# Mutations in a minibinder against a bacterial MIP18 family-like domain-containing protein

Target, a bacterial MIP18 family-like domain-containing protein: MTVITKDTVFEALKAVYDPEIGVNIVDLGLVYDADIKENNDIEVTMTLTSMGCPLGPVIISDVQQALSPLEGVGEVGVRIVWSPPWSPAMMSEDARDELGIW

Starting binder: SMHQLAIDNRFIVRVLVLRKRTKRKYDRAVALGSKRLLRRDLADFRREADALVRDARAAGVSAEPLRYITGNFSRMADRFRRAIAQ

The predicted pose of the binder on its target:
Amino acid sequence: MTVITKDTVFEALKAVYDPEIGVNIVDLGLVYDADIKENNDIEVTMTLTSMGCPLGPVIISDVQQALSPLEGVGEVGVRIVWSPPWSPAMMSEDARDELGIW
Amino acid sequence: SMHQLAIDNRFIVRVLVLRKRTKRKYDRAVALGSKRLLRRDLADFRREADALVRDARAAGVSAEPLRYITGNFSRMADRFRRAIAQ
Repeated sequence: MTVITKDTVFEALKAVYDPEIGVNIVDLGLVYDADIKENNDIEVTMTLTSMGCPLGPVIISDVQQALSPLEGVGEVGVRIVWSPPWSPAMMSEDARDELGIW
Repeated sequence: SMHQLAIDNRFIVRVLVLRKRTKRKYDRAVALGSKRLLRRDLADFRREADALVRDARAAGVSAEPLRYITGNFSRMADRFRRAIAQ
């Protein structure tokens, strides 16, 4: 039996990509938090690179699909927030390496 | 302002897209040991980077993001030049 933790959620979300940049949303720093409830419902708190991003609904659907295979998972909700706003400083070392930002 | 931040971030995204494509070209040229490809890819990068900076200025991108954009491009060009010089 796999226990759902923040780490397992963040690892699963690495399969979700920003389709314009081509880097996963965790390494871009778009995922701010994952709240796992007692009943294994998950609420993902995240942002987008800008408020006008037309790809938000696609990314939200991809988040829900990425987490649905987790054993014992309940309902998956996604909350889009704009504070703090995204900046490139939020990117992981892996994303910077992939993008050639040294 | 949220409107200004959306403008700024839109151009930062364009920087990231250009960098990702350019890094792929750089890595390929290094793997092939081809200084000719490195010189061509640097010239192409400079043209695209200059156009992006021009567009960012015309759109009114804030000074801090603009420094990020131009600094990023300068470091990439330096990486090419070092590889060519080896």

Nothing was tested at the bench; all structures and effects on binding were computed.

1. N9M replaced an asparagine in the binder's first helix that hydrogen-bonded to the backbone of target T49 and W86. With this mutation, predicted affinity fell far below that of the starting design, and N9 was kept. The mutant could not be placed reliably on the target, so it offered no contacts to read. Methionine lacks the side-chain amide of asparagine, and probably left those backbone groups without a polar partner.

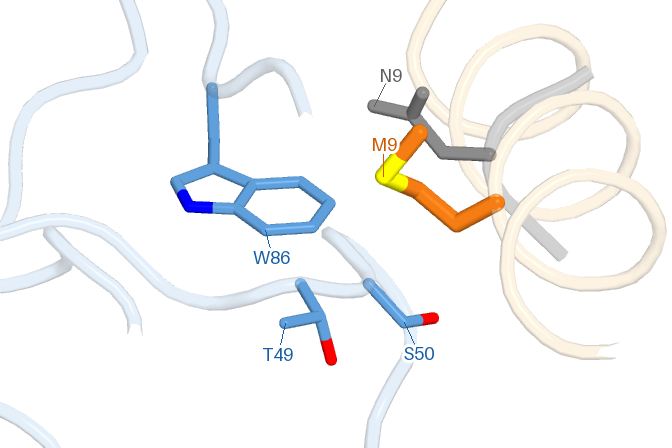
N9M beside target T49, S50 and W86, with the old side chain in gray, the new one in orange and target residues in blue. These views use one predicted model apiece and draw its polar contacts as dashes; the discussion ignores those that don't recur across predictions.

2. F45L changed a phenylalanine in the binder's second helix that had no consistent contact with the target. The prediction was that F45L would make binding stronger, and the mutant became the best design so far. Leucine made no consistent contact either, but binder V17 now met target I21, binder R19 gained hydrogen bonds to the backbone of target R96 and L99, and binder L16 lost target L99. The smaller side chain may have adjusted how the helices sat together, though the contacts gave no direct explanation.

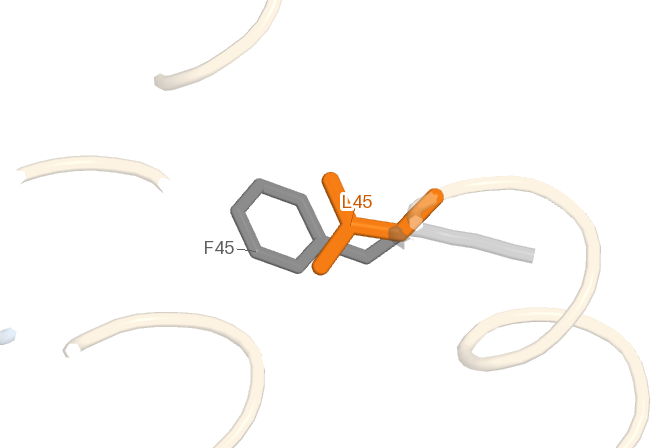
F45L on the binder, with no target residue near enough to be drawn.

3. L16V shortened a leucine in the first helix that lay against target I21, W86 and M91. The sequence containing L16V was predicted to bind far more loosely than the best design so far, so leucine stayed. No trustworthy bound arrangement emerged. Valine is also hydrophobic, but it is shorter and branches next to the backbone, so it likely fell short of this nonpolar patch while also suiting the helix less well.

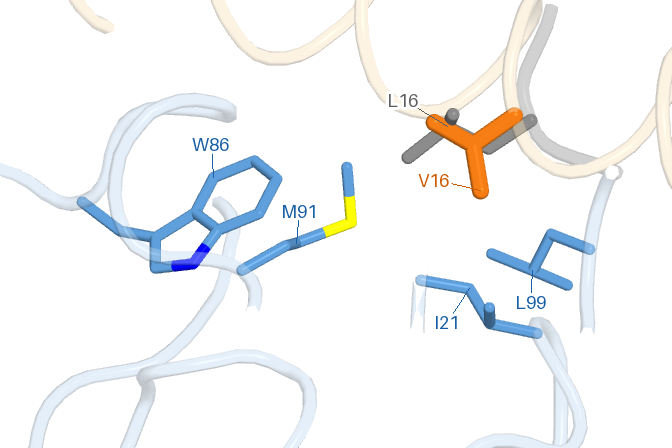
L16V with target I21, W86, M91 and L99.

4. V15S put a small polar residue in place of a first-helix valine that did not regularly touch the target. Following V15S, computed binding was enhanced, and the mutation was carried forward with F45L. Serine likewise stayed off the target, and the changes came elsewhere. Binder L16, R19 and M76 gained contacts with target L99, I101 and G100, respectively, while R19 gave up its hydrogen bond to target R96 and its packing against target L99 and W102. The benefit was presumably indirect, perhaps a small resettling of nearby side chains.

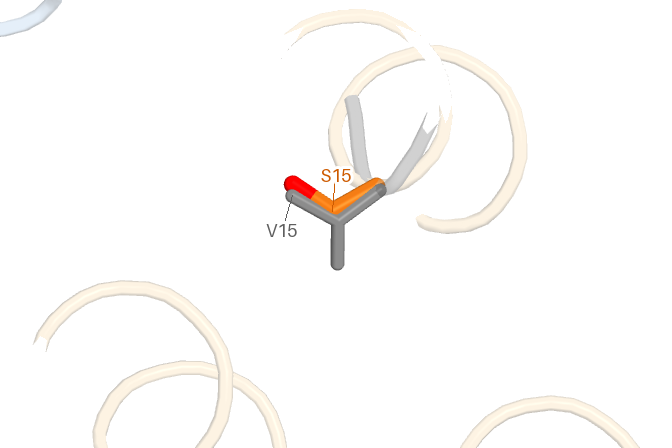
V15S on the binder, with no target residue within drawing range.

5. N72F placed an aromatic ring in the binder's third helix, where asparagine had only grazed target I101. The binder with N72F was a far weaker predicted hit than the best design so far and was set aside. The ring did rest on target G100 and I101, but binder L16 and R19 lost, respectively, their packing and their hydrogen bond with target L99. Binder N9 also shifted its packing from target W86 to T49. The added bulk may have bought local contact at the cost of unseating the first helix.

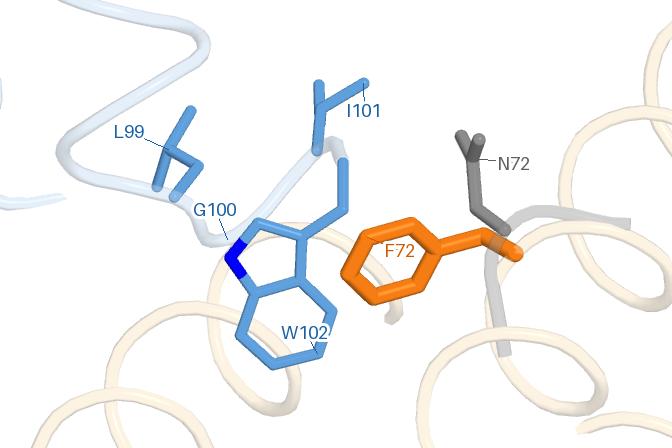
N72F with target L99, G100, I101 and W102.

6. M76Y exchanged a third-helix methionine that leaned on target G100 and W102. With this mutation, modelled affinity decreased relative to the best design so far, and M76 was retained. Tyrosine kept G100 but lost W102. Elsewhere, binder K23 gained contact with target E98, and binder R19 lost its hydrogen bond to the backbone of target L99. A flexible methionine probably fitted against the tryptophan more easily than a rigid ring could.

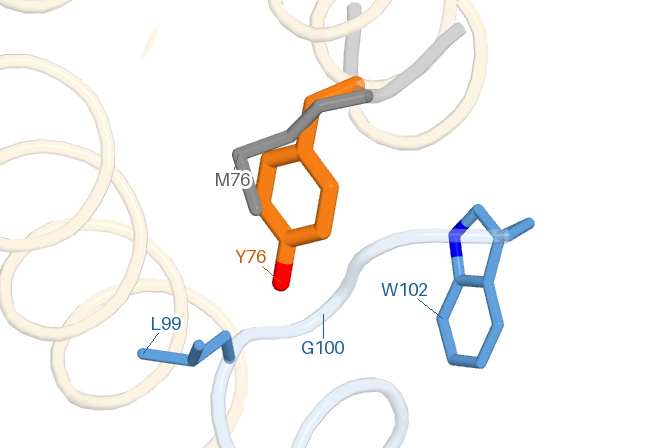
M76Y with target L99, G100 and W102.

7. V17I added one carbon to a first-helix valine that touched target E20. On this prediction, V17I would leave binding about the same, so valine remained. Isoleucine reached both E20 and I21 of the target, while binder V13 lost its contact with E20. The gain and the loss may simply have offset each other.

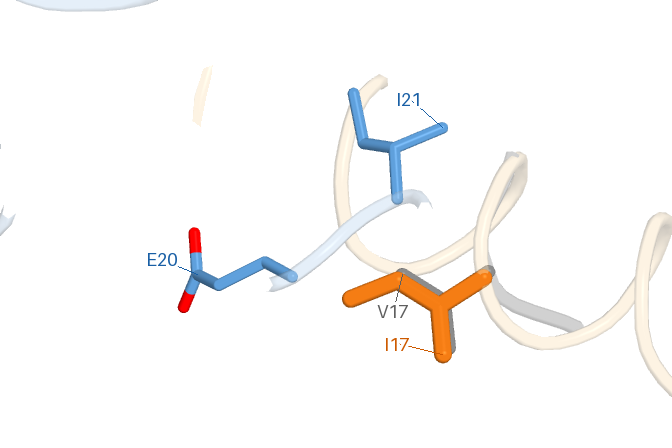
V17I with target E20 and I21.

8. R19G removed a first-helix side chain that hydrogen-bonded to the backbone of target L99 and G100 and lay against target I101. The sequence containing R19G was predicted to bind more tightly, and the mutation joined F45L and V15S in the best design so far. Glycine only brushed L99 and G100. Binder N72 now settled on target I101, and binder L16 lost target I21. These contacts did not readily explain the gain. One possibility is that immobilizing a long, charged arginine and stripping away its water cost more than its hydrogen bonds repaid.

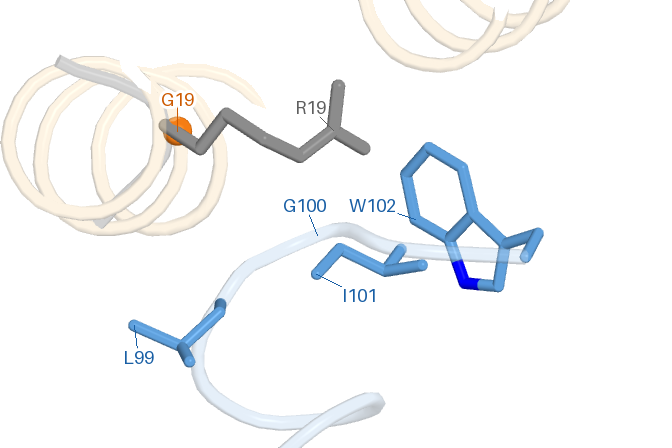
R19G with target L99, G100, I101 and W102.

9. N9Q lengthened the first-helix asparagine that hydrogen-bonded to the backbone of target T49 and W86 and also rested against W86. Following N9Q, predicted binding was essentially unaltered, and N9 was kept. Glutamine preserved the hydrogen bond to W86 and traded the one to T49 for packing against target T49 and S50. Set beside N9M, this suggested that the amide mattered more than the exact length of the side chain.

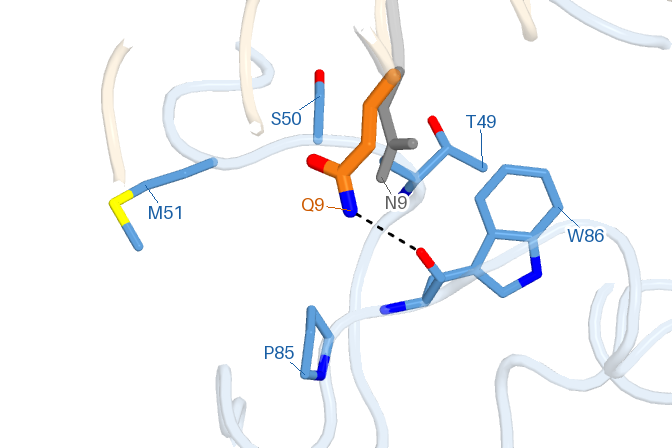
N9Q with target T49, S50, M51, P85 and W86.

10. M2N made a polar residue of the methionine at the start of the first helix, which sat against target M51. The binder with M2N was a predicted hit comparable to the best design so far and was not adopted. Asparagine made only glancing contact with M51. The original hydrophobic contact therefore seemed to contribute little, as often happens near a mobile chain end.

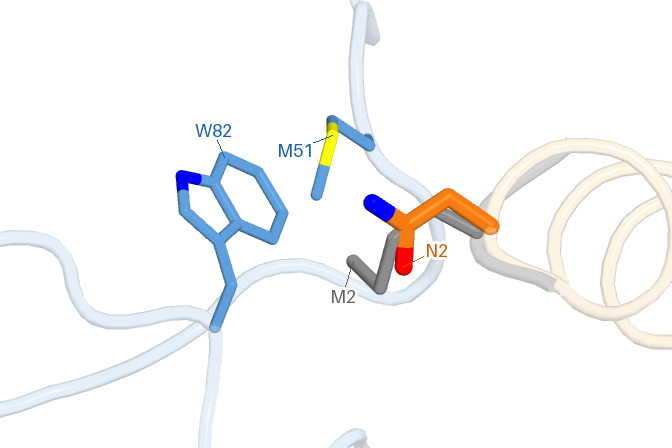
M2N with target M51 and W82.

11. Y68R replaced a third-helix tyrosine that rested on target P88. With this mutation, computed affinity dropped below that of the best design so far, so tyrosine stayed. Arginine found no lasting contact with the target. Aromatic rings pair well with the ring of proline, and a flexible, charged side chain probably preferred the solvent to that surface.

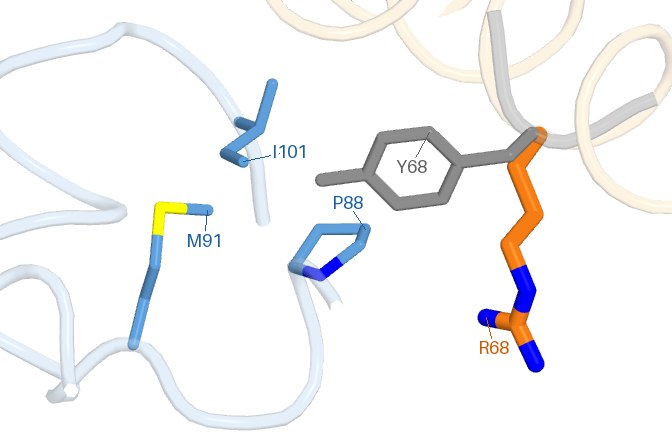
Y68R with target P88, M91 and I101.

12. K20E reversed the charge of a first-helix lysine that formed a salt bridge with target E98, hydrogen-bonded to the backbone of target G22 and lay along target E98 and L99. The prediction was that K20E would make binding far weaker, and it was not carried forward. The mutant had no dependable placement on the target. Glutamate would be expected to repel E98 and could not donate the hydrogen bond to G22, which likely accounted for the large loss.

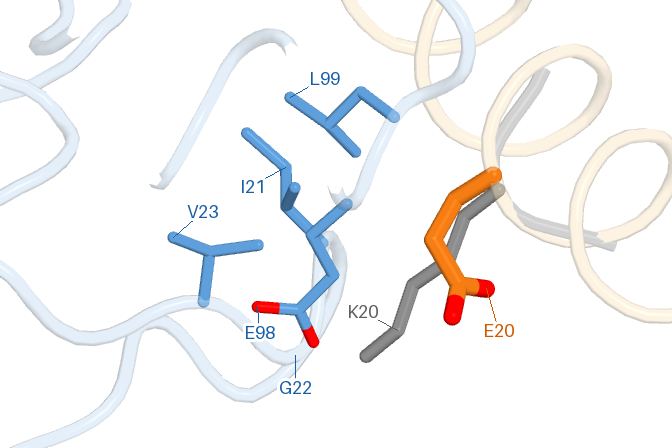
K20E laid onto the earlier design's pose, with target I21, G22, V23, E98 and L99.

13. R79P put proline into the third helix, where arginine had lain against target W102. The sequence containing R79P was modelled as binding more loosely than the best design so far, and R79 was retained. Proline still touched W102, but binder M76, about one turn away, lost target G100 and W102 and met I101 instead. Proline cannot donate the backbone hydrogen bond that a helix relies on, so it may have distorted this stretch and displaced the methionine.

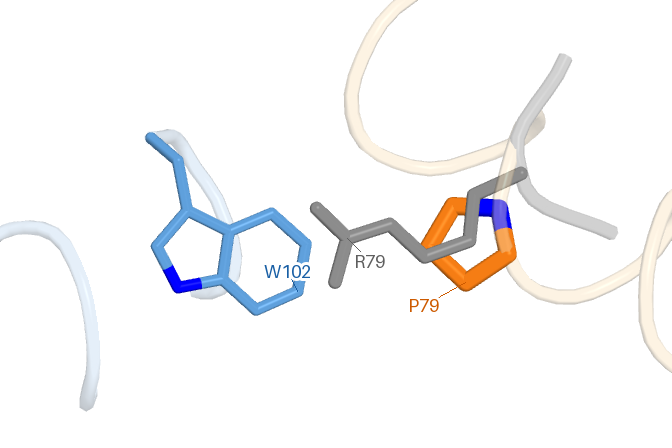
R79P with target W102.

14. R10Q removed the charge from a first-helix arginine that formed a salt bridge with target E20. Following R10Q, computed binding was about unchanged, and arginine remained. Glutamine lost the bridge and merely skimmed target S50. Salt bridges exposed to water often add little net stability, and this one may have been of that kind.

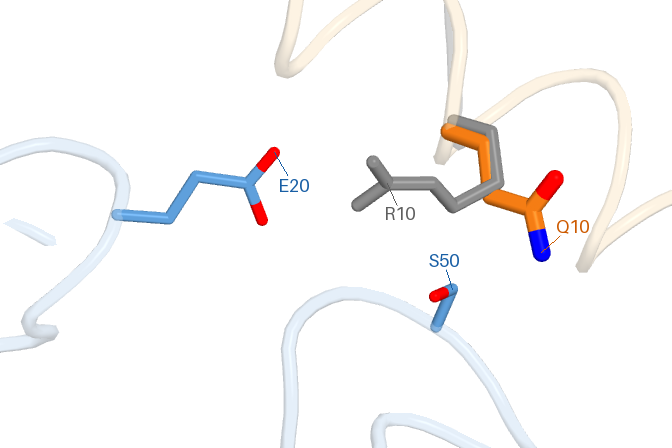
R10Q with target E20 and S50.

15. A6Y enlarged a first-helix alanine that lightly touched target S50 and M51. The binder with A6Y was predicted to be on a par with the best design so far, so alanine was kept. Tyrosine lay against S50, and no other binder residue changed its contacts. There appeared to be room for a ring here, but little to gain from setting it against a small polar residue.

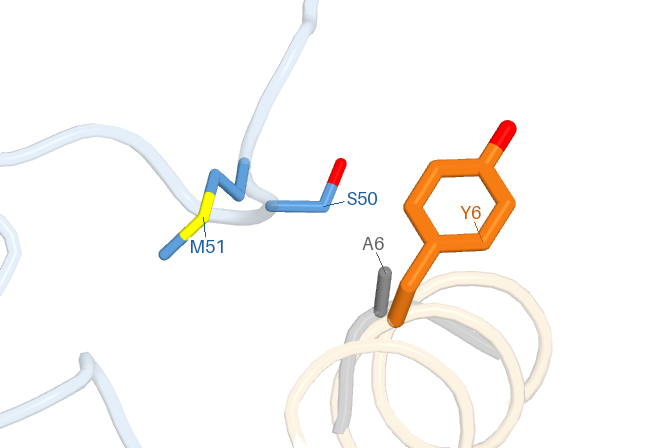
A6Y with target S50 and M51.

16. I12R introduced a charge at a first-helix isoleucine that nestled against target W86 and P88. With this mutation, predicted affinity decreased sharply relative to the best design so far, and I12 stayed. Arginine held on to P88 but lost W86. The likely cost was twofold: hydrophobic packing on the tryptophan disappeared, and a charged group was brought to a largely nonpolar surface.

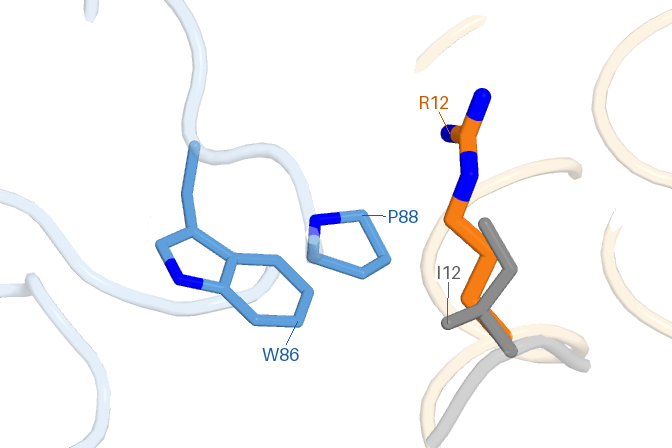
I12R with target W86 and P88.

17. A6H put histidine in place of the first-helix alanine that just reached target S50 and M51. On this prediction, A6H would make little difference to binding, and it was not adopted. Histidine rested on S50 and hydrogen-bonded to the backbone of M51. As with tyrosine, extra contact brought no clear benefit, perhaps because the new interactions only replaced those with water.

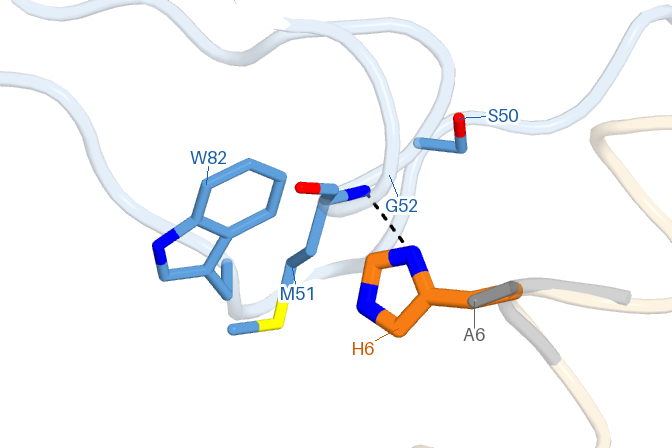
A6H with target S50, M51, G52 and W82.

The best design overall carried F45L, V15S and R19G. It was predicted to bind far better than the starting design, and its interface was modelled with confidence.

Its sequence: SMHQLAIDNRFIVRSLVLGKRTKRKYDRAVALGSKRLLRRDLADLRREADALVRDARAAGVSAEPLRYITGNFSRMADRFRRAIAQ

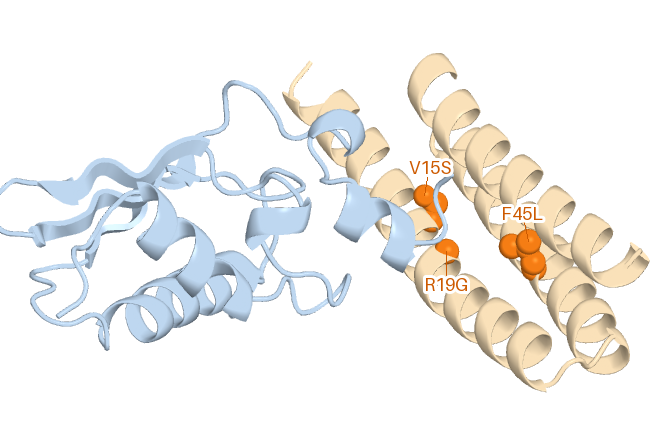
The whole final complex, with the target in pale blue, the binder in pale orange and the side chains that differ from the start as orange spheres.

Against this target, the predictions favored an interface carried mainly by the binder's first helix. They called for an amide at position 9, asparagine or glutamine, to hydrogen-bond with the backbone of target W86. They preferred hydrophobic side chains of adequate reach at 12 and 16, with isoleucine against target W86 and P88 and leucine against target M91 and L99. At 20 they favored lysine, paired with target E98 and the backbone of G22. The third helix supplied support, with aromatic Y68 on target P88, and flexible M76 and helix-compatible R79 on target W102.

Smaller residues were favored at binder position 19 and, away from direct contact, at 15 and 45, although the reasons remained uncertain. Binder positions 2, 6, 10 and 17 tolerated the substitutions tried without a clear predicted gain. The predictions argued against losing the amide at 9, placing a charge at 12 or 68, shortening 16, reversing the charge at 20, adding aromatic bulk at 72 or 76, and putting proline into the helix at 79.